# Designing a nanobody against a CinA family protein

The target is a CinA family protein from Microcella, or possibly one domain of it. The site is a surface of helices with neighboring strands and loops, mixing hydrophobic and charged side chains. The binder is a 115-residue nanobody. Every structure and binding effect here is inferred by computation, and none is observed in an experiment.

Target sequence: MRSELGADTRGVDDIASEIADRVLALGVRVCTAESLTTGRIAAALGKAREASTWFAGGVVAYTDEAKFSALGVPRGPVVSEHCAEQMARGAAELLQAEVSVAVTGAAGPEGAEGHPAGTVMLAVHGPDGAEVCTVQFAGEPADVVEQTIRVALVSVLACLERLAARTGAAQ

Starting nanobody: QVQLVESGGGLVQAGGSLRLSCAASGFTFIPYLAYWYRQAPGKEREWVAAIIWIFGSTEYADSVKGRFTISRDNAKNTVYLQMNSLKPEDTAVYYCYVRDLGDYWGQGTQVTVSA

Backbone model:
């Protein structure tokens, strides 16, 4: 085992700790909607300080049908920005959270739905609207998953920091 | 190590424009959040604008909405603040702030708007 795996783990826990500080200050709840990451974003959040007061939980929707039935994603492509956005919204509604992060994609070794391996769609749903993007990660499926977890957490943190800054600047 | 270098400040007449730049180095990936803050003499440092780098989405303090624009250039790892219709009350030291697991502040660049 190389030191990068230990550093990656610490980085994830540090990001989750920062998220905890922000959500406690803002008084918001966070949830997740995960496919390729299989609940590991939720696991990182659930470890953070006072998670029982702000972490509403998560949904692992690993199959297409799970996305459609559990999260209310309209039937259609699941490796798409639209699917990620609908996963995030569906989880926020289901779990009654103000902020939700969703990930869907093709971890590999094969591509999916015409997208190469390493393609991930990420969405954050929040009080000030939704953010969505597509990211291409390098490496083996495990590397794609680990990078996805980190980027999803920092994306939540970034959206929370924006919300906090806007609230402070609102007079 | 991460380093931020602001540039583009100076003296300008009211109604004029300036473009601030903040060049980031020492990252191997795109920063996640970038802000512009400012601090007028005798006042607390205040938030001006933010960009969520990965999404490209922006926010502004009410006092600058419609006059200032934050943007980024991923290829250059640079954040910009385009300041139009400048007013004397915009006079301040402007700071770039970048978030990437740590807090990184630039040295600041002076903007002075004469009446």
């Amino acid at each position: 085992m190389r030191s990068e795996l230990g550093a990656d783990t610490r980085g994830v826990d540090d990001i989750a700790s920062e998220i905890a500080d922000r959500v406690l200050a803002l008084g918001v709840r966070v949830c997740t909607a995960e496919s390729l990451t299989t609940g590991r974003i939720a696991a990182a959040l659930g470890k953070a300080r006072e998670a029982s007061t702000w972490f509403a939980g998560g949904v692992v929707a690993y199959t297409d049908e799970a996305k459609f039935s559990a999260l209310g994603v309209p039937r259609g492509p699941v490796v798409s920005e639209h699917c990620a956005e609908q996963m995030a919204r569906g989880a926020a509604e289901l779990l009654q959270a103000e902020v939700s992060v969703a990930v869907t994609g093709a971890a590999g070794p094969e591509g999916a739905e015409g997208h190469p391996a390493g393609t991930v769609m990420l969405a954050v749903h929040g009080p000030d609207g939704a953010e969505v993007c597509t990211v291409q990660f390098a490496g083996e499926p495990a590397d794609v998953v680990e990078q996805t977890i980190r980027v999803a957490l920092v994306s939540v943190l970034a959206c929370l920091e924006r919300l906090a800054a806007r609230t402070g600047a609102a007079q | 190590q991460v380093q931020l270098v602001e540039s583009g400040g100076g003296l300008v007449q009211a109604g004029g424009s300036l473009r601030l730049s903040c060049a980031a180095s020492g990252f191997t990936f795109i920063p996640y959040l970038a802000y512009w803050y400012r601090q007028a003499p005798g006042k607390e440092r205040e938030w001006v604008a933010a960009i969520i780098w990965i999404f490209g989405s922006t926010e502004y303090a009410d006092s600058v909405k419609g006059r200032f624009t934050i943007s980024r250039d991923n290829a250059k790892n640079t954040v910009y603040l385009q300041m139009n219709s400048l007013k004397p009350e915009d006079t301040a030291v402007y700071y770039c702030y970048v978030r990437d697991l740590g807090d990184y502040w630039g040295q600041g660049t002076q903007v002075t708007v004469s009446a």

Numbering runs sequentially along each chain, with no antibody scheme. At the start, the binder's CDR2 lies against the target's strand around Glu131 and its helix around Arg162, while CDR1 meets the same helix and CDR3 reaches target Ile15 and Glu18. Each design makes one or two swaps in the parent sequence, meaning the best so far, and is compared with it.

## Y35W + E59G

With Y35W + E59G, the binder is predicted to perform like the parent sequence. In CDR1, Trp35 rests against target Glu161, which tyrosine only grazed. In CDR2, Gly59 gives up glutamate's salt bridge to target Arg166 but also escapes the like charge of target Asp128. The binder repositions, and gains may offset losses. The parent stays.

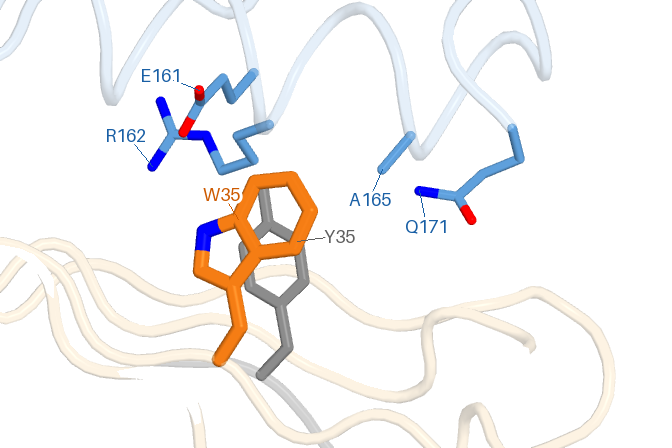
Y35W near target Glu161, Arg162 and Ala165, with the old side chain gray, the new one orange and target residues blue. Dashes in these pictures mark polar contacts in a single prediction; the description keeps to bonds found in a majority of the models.

## Y32R

As a result of Y32R, predicted affinity roughly holds. This CDR1 residue leans on target Val154 as either tyrosine or arginine, although the binder moves. Arginine's long aliphatic stem can probably stand in for the ring. The swap is not kept.

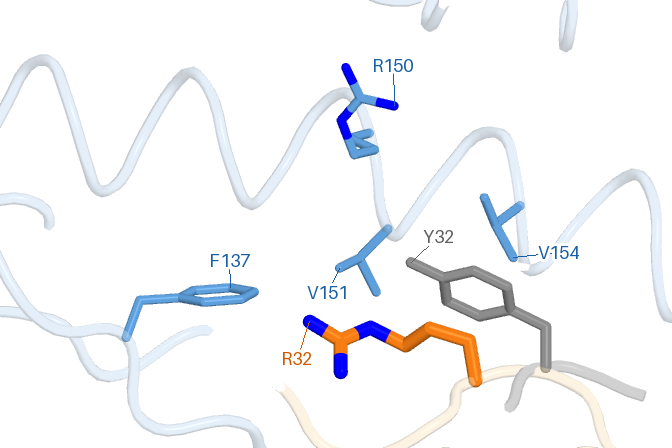
Y32R beside target Arg150, Val151 and Val154.

## S57P

The S57P change sharply decreases the binder's predicted affinity. Ser57 in CDR2 hydrogen-bonds to target Glu131, whereas the proline design cannot be placed reliably. Proline restricts the backbone and lacks an amide hydrogen, which may distort the loop.

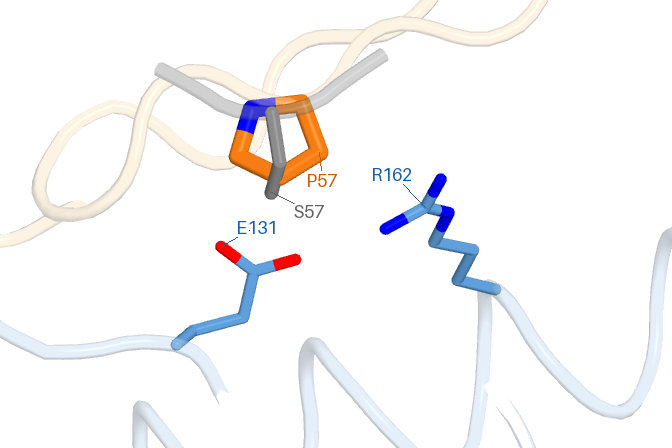
S57P beside target Glu131 and Arg162.

## F29H + S57R

Following F29H + S57R, modelled binding is greatly reduced, and no dependable complex emerges. Phe29 in CDR1 only brushed target Arg150. Arg57 might pair with target Glu131, but it also brings bulk and positive charge toward target Arg162. Either swap could be responsible.

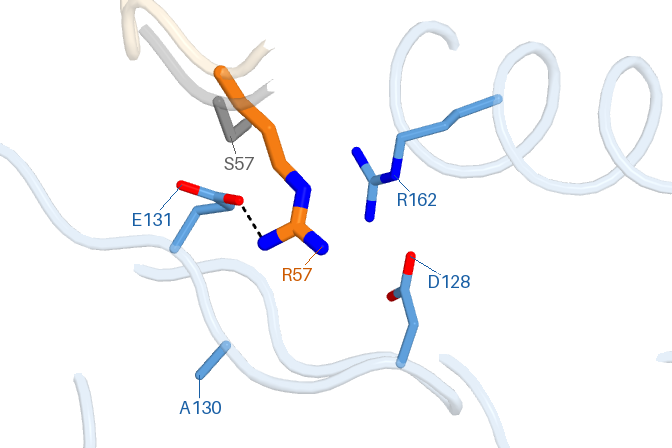
S57R near target Asp128, Glu131 and Arg162.

## E59D + L101F

The predicted effect of E59D + L101F on binding is favorable. The shorter Asp59 keeps the salt bridge to target Arg166 and, in this model, avoids target Asp128. In CDR3, Leu101 met only target Ile15, while Phe101 also reaches target Asp8 and Arg10, with a backbone hydrogen bond to the latter. Either change could help, and both enter the parent sequence.

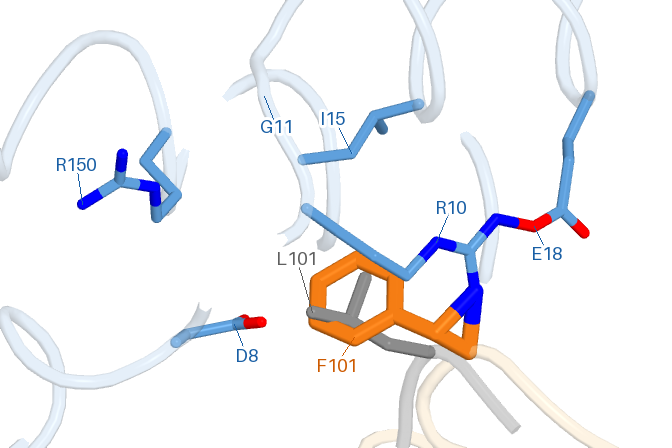
L101F among target Asp8, Arg10 and Ile15.

## F55Y

F55Y makes for a much worse binder in the prediction, with no trustworthy placement on the target. Phe55 in CDR2 fills a largely hydrophobic pocket lined by target Leu122, Val124, Glu131, Val132, Cys133, Ser155 and Cys159. Tyrosine adds only a hydroxyl, so the pocket appears to leave little room for extra size or polarity.

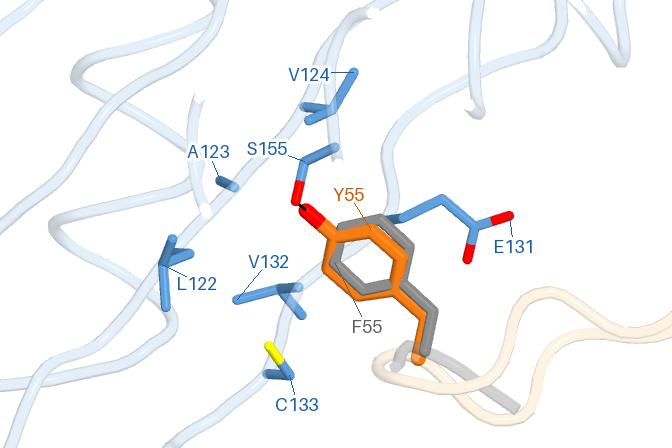
F55Y among target Leu122, Val124, Cys133 and Ser155.

## I52E

With I52E, the binder is predicted to fall far short of the parent sequence, and its position becomes uncertain. Ile52 in CDR2 covers target Ala158, Cys159 and Arg162. Although the arginine offers an opposite charge, stripping water from a carboxylate over this mostly nonpolar patch probably costs too much.

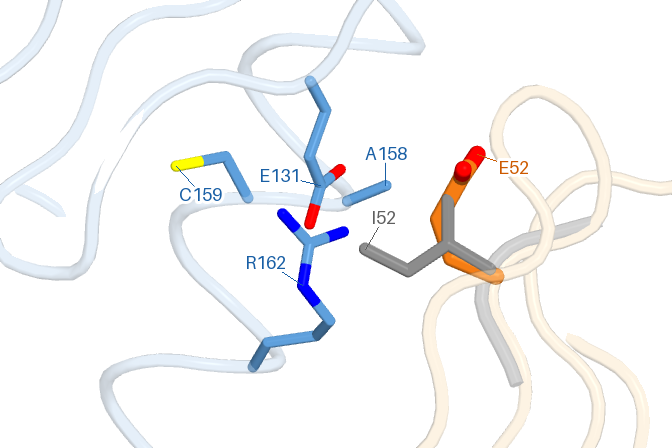
I52E beside target Ala158, Cys159 and Arg162.

## Y35N

As a result of Y35N, predicted affinity increases greatly. Tyr35 skimmed target Glu161, Arg162 and Ala165, and Asn35 skims only the alanine. The new contacts arise elsewhere: binder Trp47 meets target Arg166, and binder Ala50 meets target Arg162. Removing a bulky ring may let these neighbors settle against the helix, even though binder Asp59 now nears target Asp128. Asn35 is carried forward.

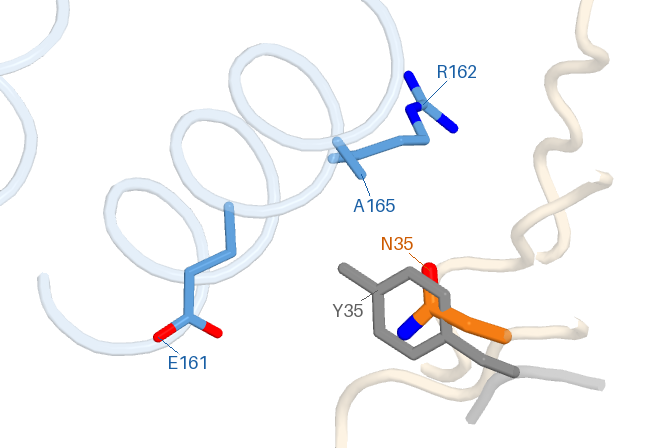
Y35N facing target Glu161, Arg162 and Ala165.

## D59Y

The D59Y change strongly decreases computed affinity. Tyr59 hydrogen-bonds to target Glu131 but forfeits the salt bridge to target Arg166. The binder shifts, losing hydrogen bonds from its Ser57 to target Arg162 and from its Tyr60 backbone to target Arg166. Since the earlier glycine design tolerated losing the bridge, bulk is probably part of the problem.

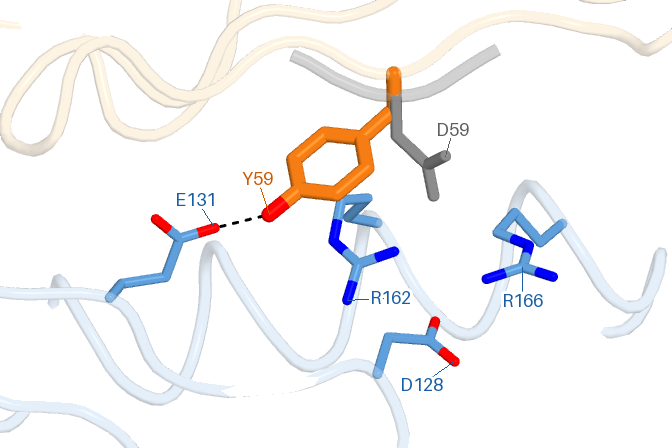
D59Y among target Asp128, Glu131, Arg162 and Arg166.

## F55M

Following F55M, predicted binding is reduced. Met55 still touches target Val124 and Glu131 through Cys133, but misses Leu122, Ser155 and Cys159 in the same pocket. A slim, flexible chain seems to fill this space less well than a ring, so Phe55 stays.

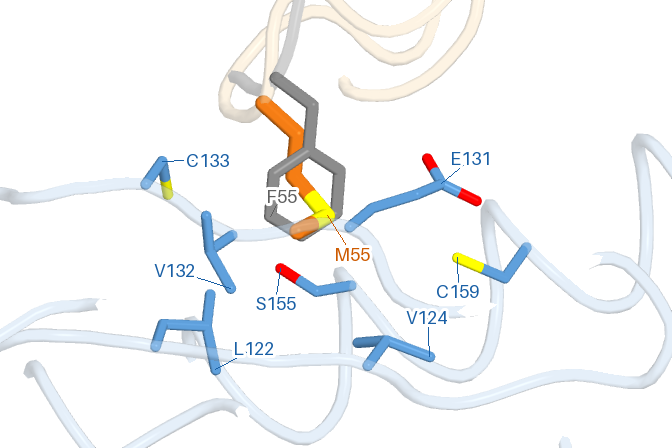
F55M among target Leu122, Val124, Cys133 and Cys159.

## D100G

The modelled effect of D100G on binding is favorable. This CDR3 position has only marginal contact with target Arg10 before and after, so local contacts do not explain the gain. Farther away, binder Ile30 and Asn74 pick up target Leu5 and Met1, respectively. Gly100 joins the parent sequence.

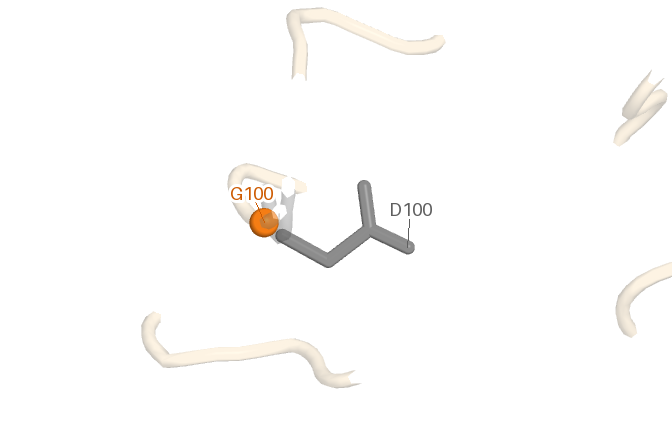
D100G, with no target residue close enough to be drawn.

## S57E + D59Y

S57E + D59Y is expected to make a far worse binder. Glu57 forms a salt bridge to target Arg166 but loses serine's hydrogen bonds to target Glu131 and Arg162. Tyr59 finds no lasting partner, and the binder moves. D59Y was already damaging alone, and an acid at position 57 does not rescue it.

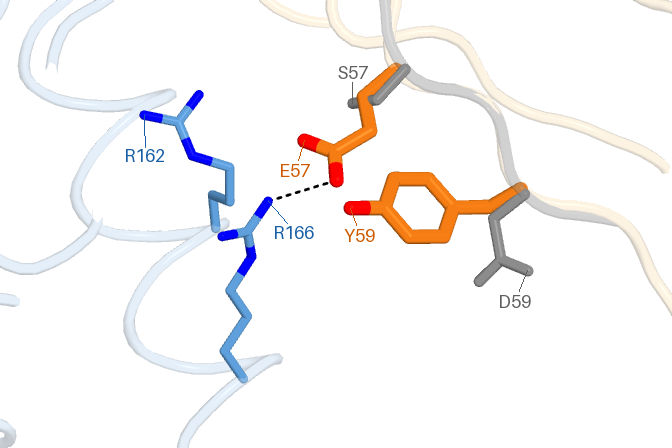
S57E + D59Y near target Arg162 and Arg166, with the old binder laid onto the new pose.

## W53G

With W53G, the binder is predicted to underperform the parent sequence by a wide margin. Trp53 in CDR2 hardly meets target Met1, and Gly53 hardly meets target Ala158, so direct contacts explain little. The binder shifts, and its Tyr32 loses target Leu157 and Ala158. Tryptophan may support the shape of the binding loops.

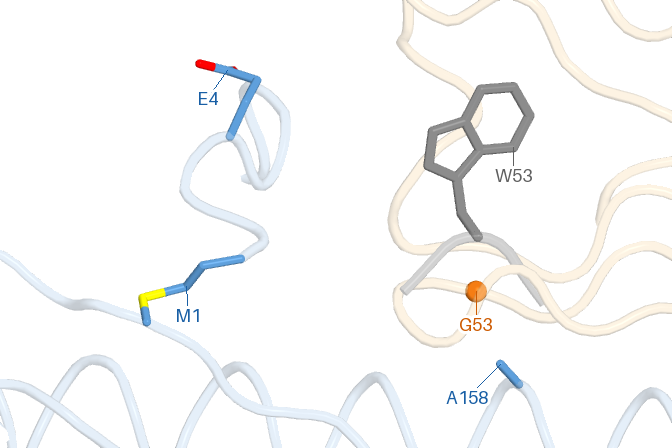
W53G near target Met1, Glu4 and Ala158.

## F55Y + G100Y

As a result of F55Y + G100Y, computed affinity decreases steeply. Tyr55 hydrogen-bonds to target Ser155 but lacks phenylalanine's contacts with target Leu122 and Cys159, while Tyr100 makes no stable contact. The binder moves, and its framework residues Tyr60 and Asp62 release target Arg166. This agrees with F55Y alone, although Tyr100 may contribute.

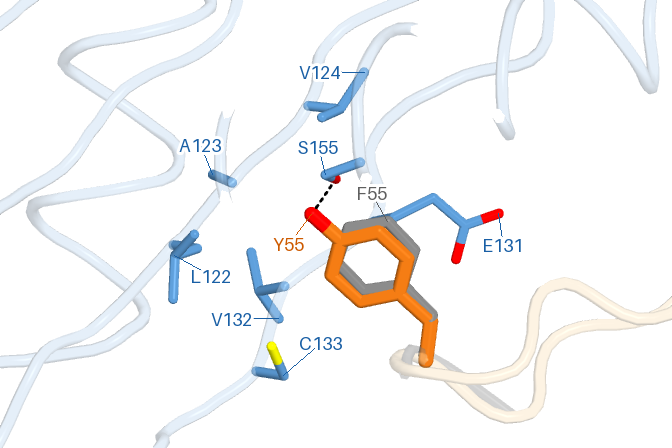
F55Y beside target Leu122, Val124, Cys133 and Ser155.

## A50D + D59E

The A50D + D59E change decreases predicted affinity. Asp50 in CDR2 adds a salt bridge to target Arg162, and Glu59 keeps the one to target Arg166. However, binder Tyr60 and Asp62 lose their bonds to that second arginine. The extra bridge may not repay those losses, and the parent is retained.

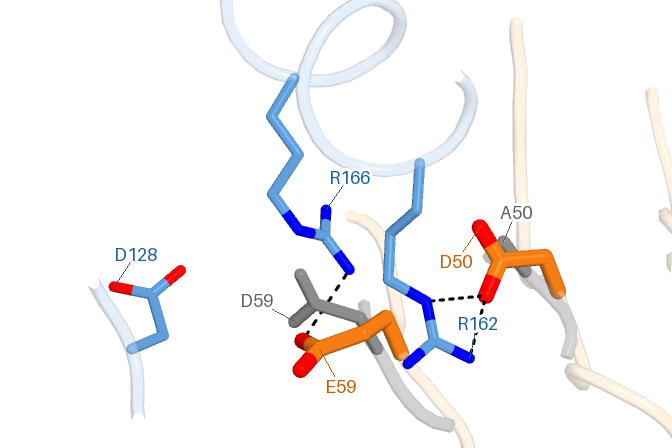
A50D + D59E near target Asp128, Arg162 and Arg166.

## I52V + D59W

Following I52V + D59W, modelled binding is much reduced. Val52 keeps target Ala158 but no longer reaches target Cys159 or Arg162. Trp59 lies against target Arg162 and Ala165, without aspartate's salt bridge, and the binder is displaced. Both a smaller residue at 52 and a larger one at 59 are plausible causes.

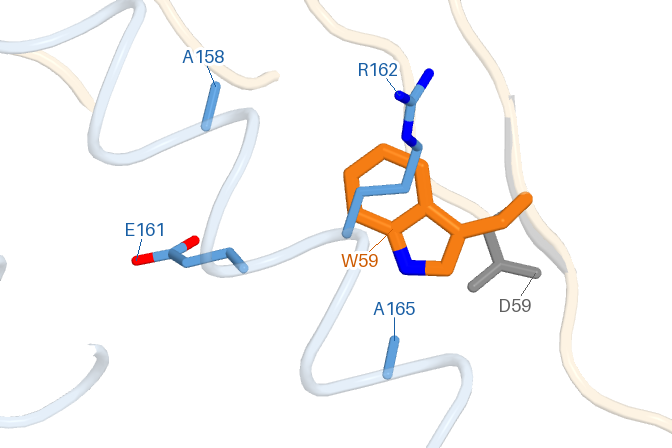
D59W near target Arg162 and Ala165, with the old binder laid onto the new pose.

## F55H + R99L

The predicted effect of F55H + R99L is highly detrimental, leaving no reliable model of the complex. Histidine is a smaller, more polar occupant for the hydrophobic pocket. In CDR3, leucine cannot make Arg99's salt bridges to target Glu18 and Glu161. The two effects cannot be separated.

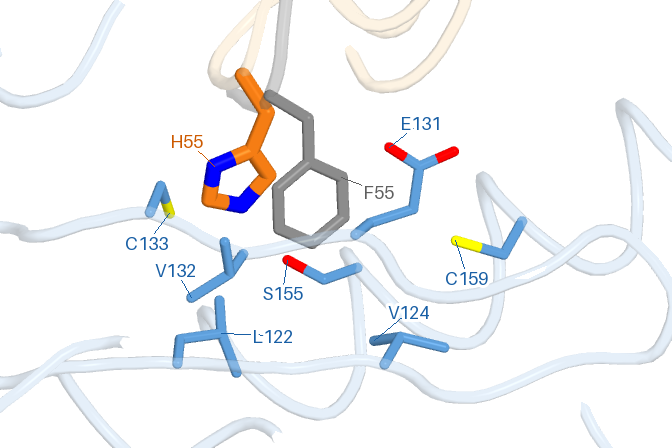
F55H among target Leu122, Val124, Cys133 and Cys159, with the variant laid onto the earlier design's pose.

## I30E + S57G

I30E + S57G makes for a better binder in the prediction. In CDR1, Glu30 touches target Ala7, where isoleucine touched target Glu4 and Leu5. Gly57 loses serine's side-chain hydrogen bonds but keeps the backbone bond to target Arg162, and binder Tyr32 gains a hydrogen bond to target Glu161. Position 57 may depend more on its backbone than its side chain, though neither swap is isolated. Both are kept.

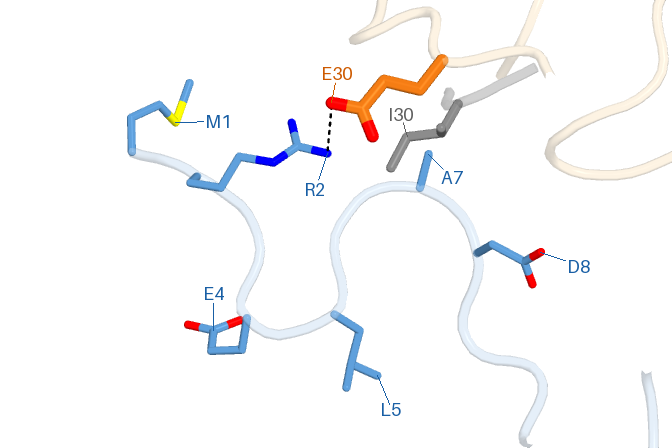
I30E near target Glu4, Leu5 and Ala7.

## The resulting design

The best design overall carries I30E + Y35N + S57G + E59D + D100G + L101F. It is predicted to bind far better than the starting nanobody, with a confidently modelled interface.

Final sequence: QVQLVESGGGLVQAGGSLRLSCAASGFTFEPYLANWYRQAPGKEREWVAAIIWIFGGTDYADSVKGRFTISRDNAKNTVYLQMNSLKPEDTAVYYCYVRGFGDYWGQGTQVTVSA

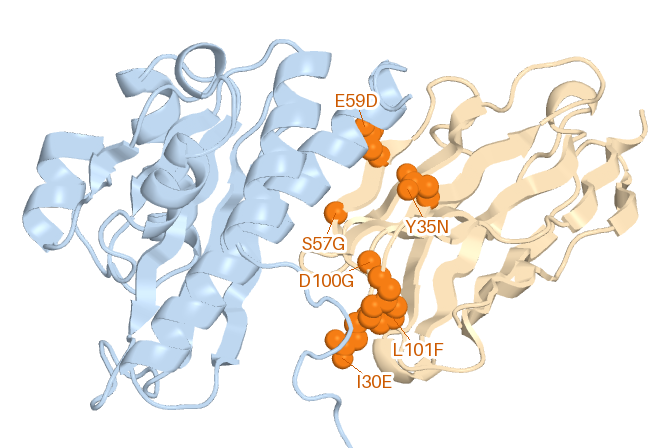
The final complex, with the target pale blue, the binder pale orange and side chains that differ from the start as orange spheres.

## What this target wants

The predictions favor a hydrophobic core in the binder's CDR2: phenylalanine at 55 in the pocket between target Leu122 and Cys159, and isoleucine at 52 over target Ala158 and Cys159. Tyrosine or methionine at 55 and glutamate at 52 are best avoided. Trp53 is worth keeping despite its scant contact.

Around target Arg162 and Arg166, the models prefer compact side chains: alanine at binder position 50, glycine or serine at 57 and aspartate at 59, with framework Trp47, Tyr60 and Asp62 also holding Arg166. Proline at 57 and large aromatics at 59 fare badly, as do the paired designs with a charge at 57.

Along the rest of the site, binder Tyr32 and Leu33 cover the helix, and Arg99 pairs with target Glu18 and Glu161, though its role is never tested alone. Glu30 and Phe101 arrive only alongside other swaps, and Phe101 is not among the final contacts. The two single swaps that improve predicted binding, Y35N and D100G, both shrink a side chain that scarcely meets the target, so at those positions the predictions favor leaving room.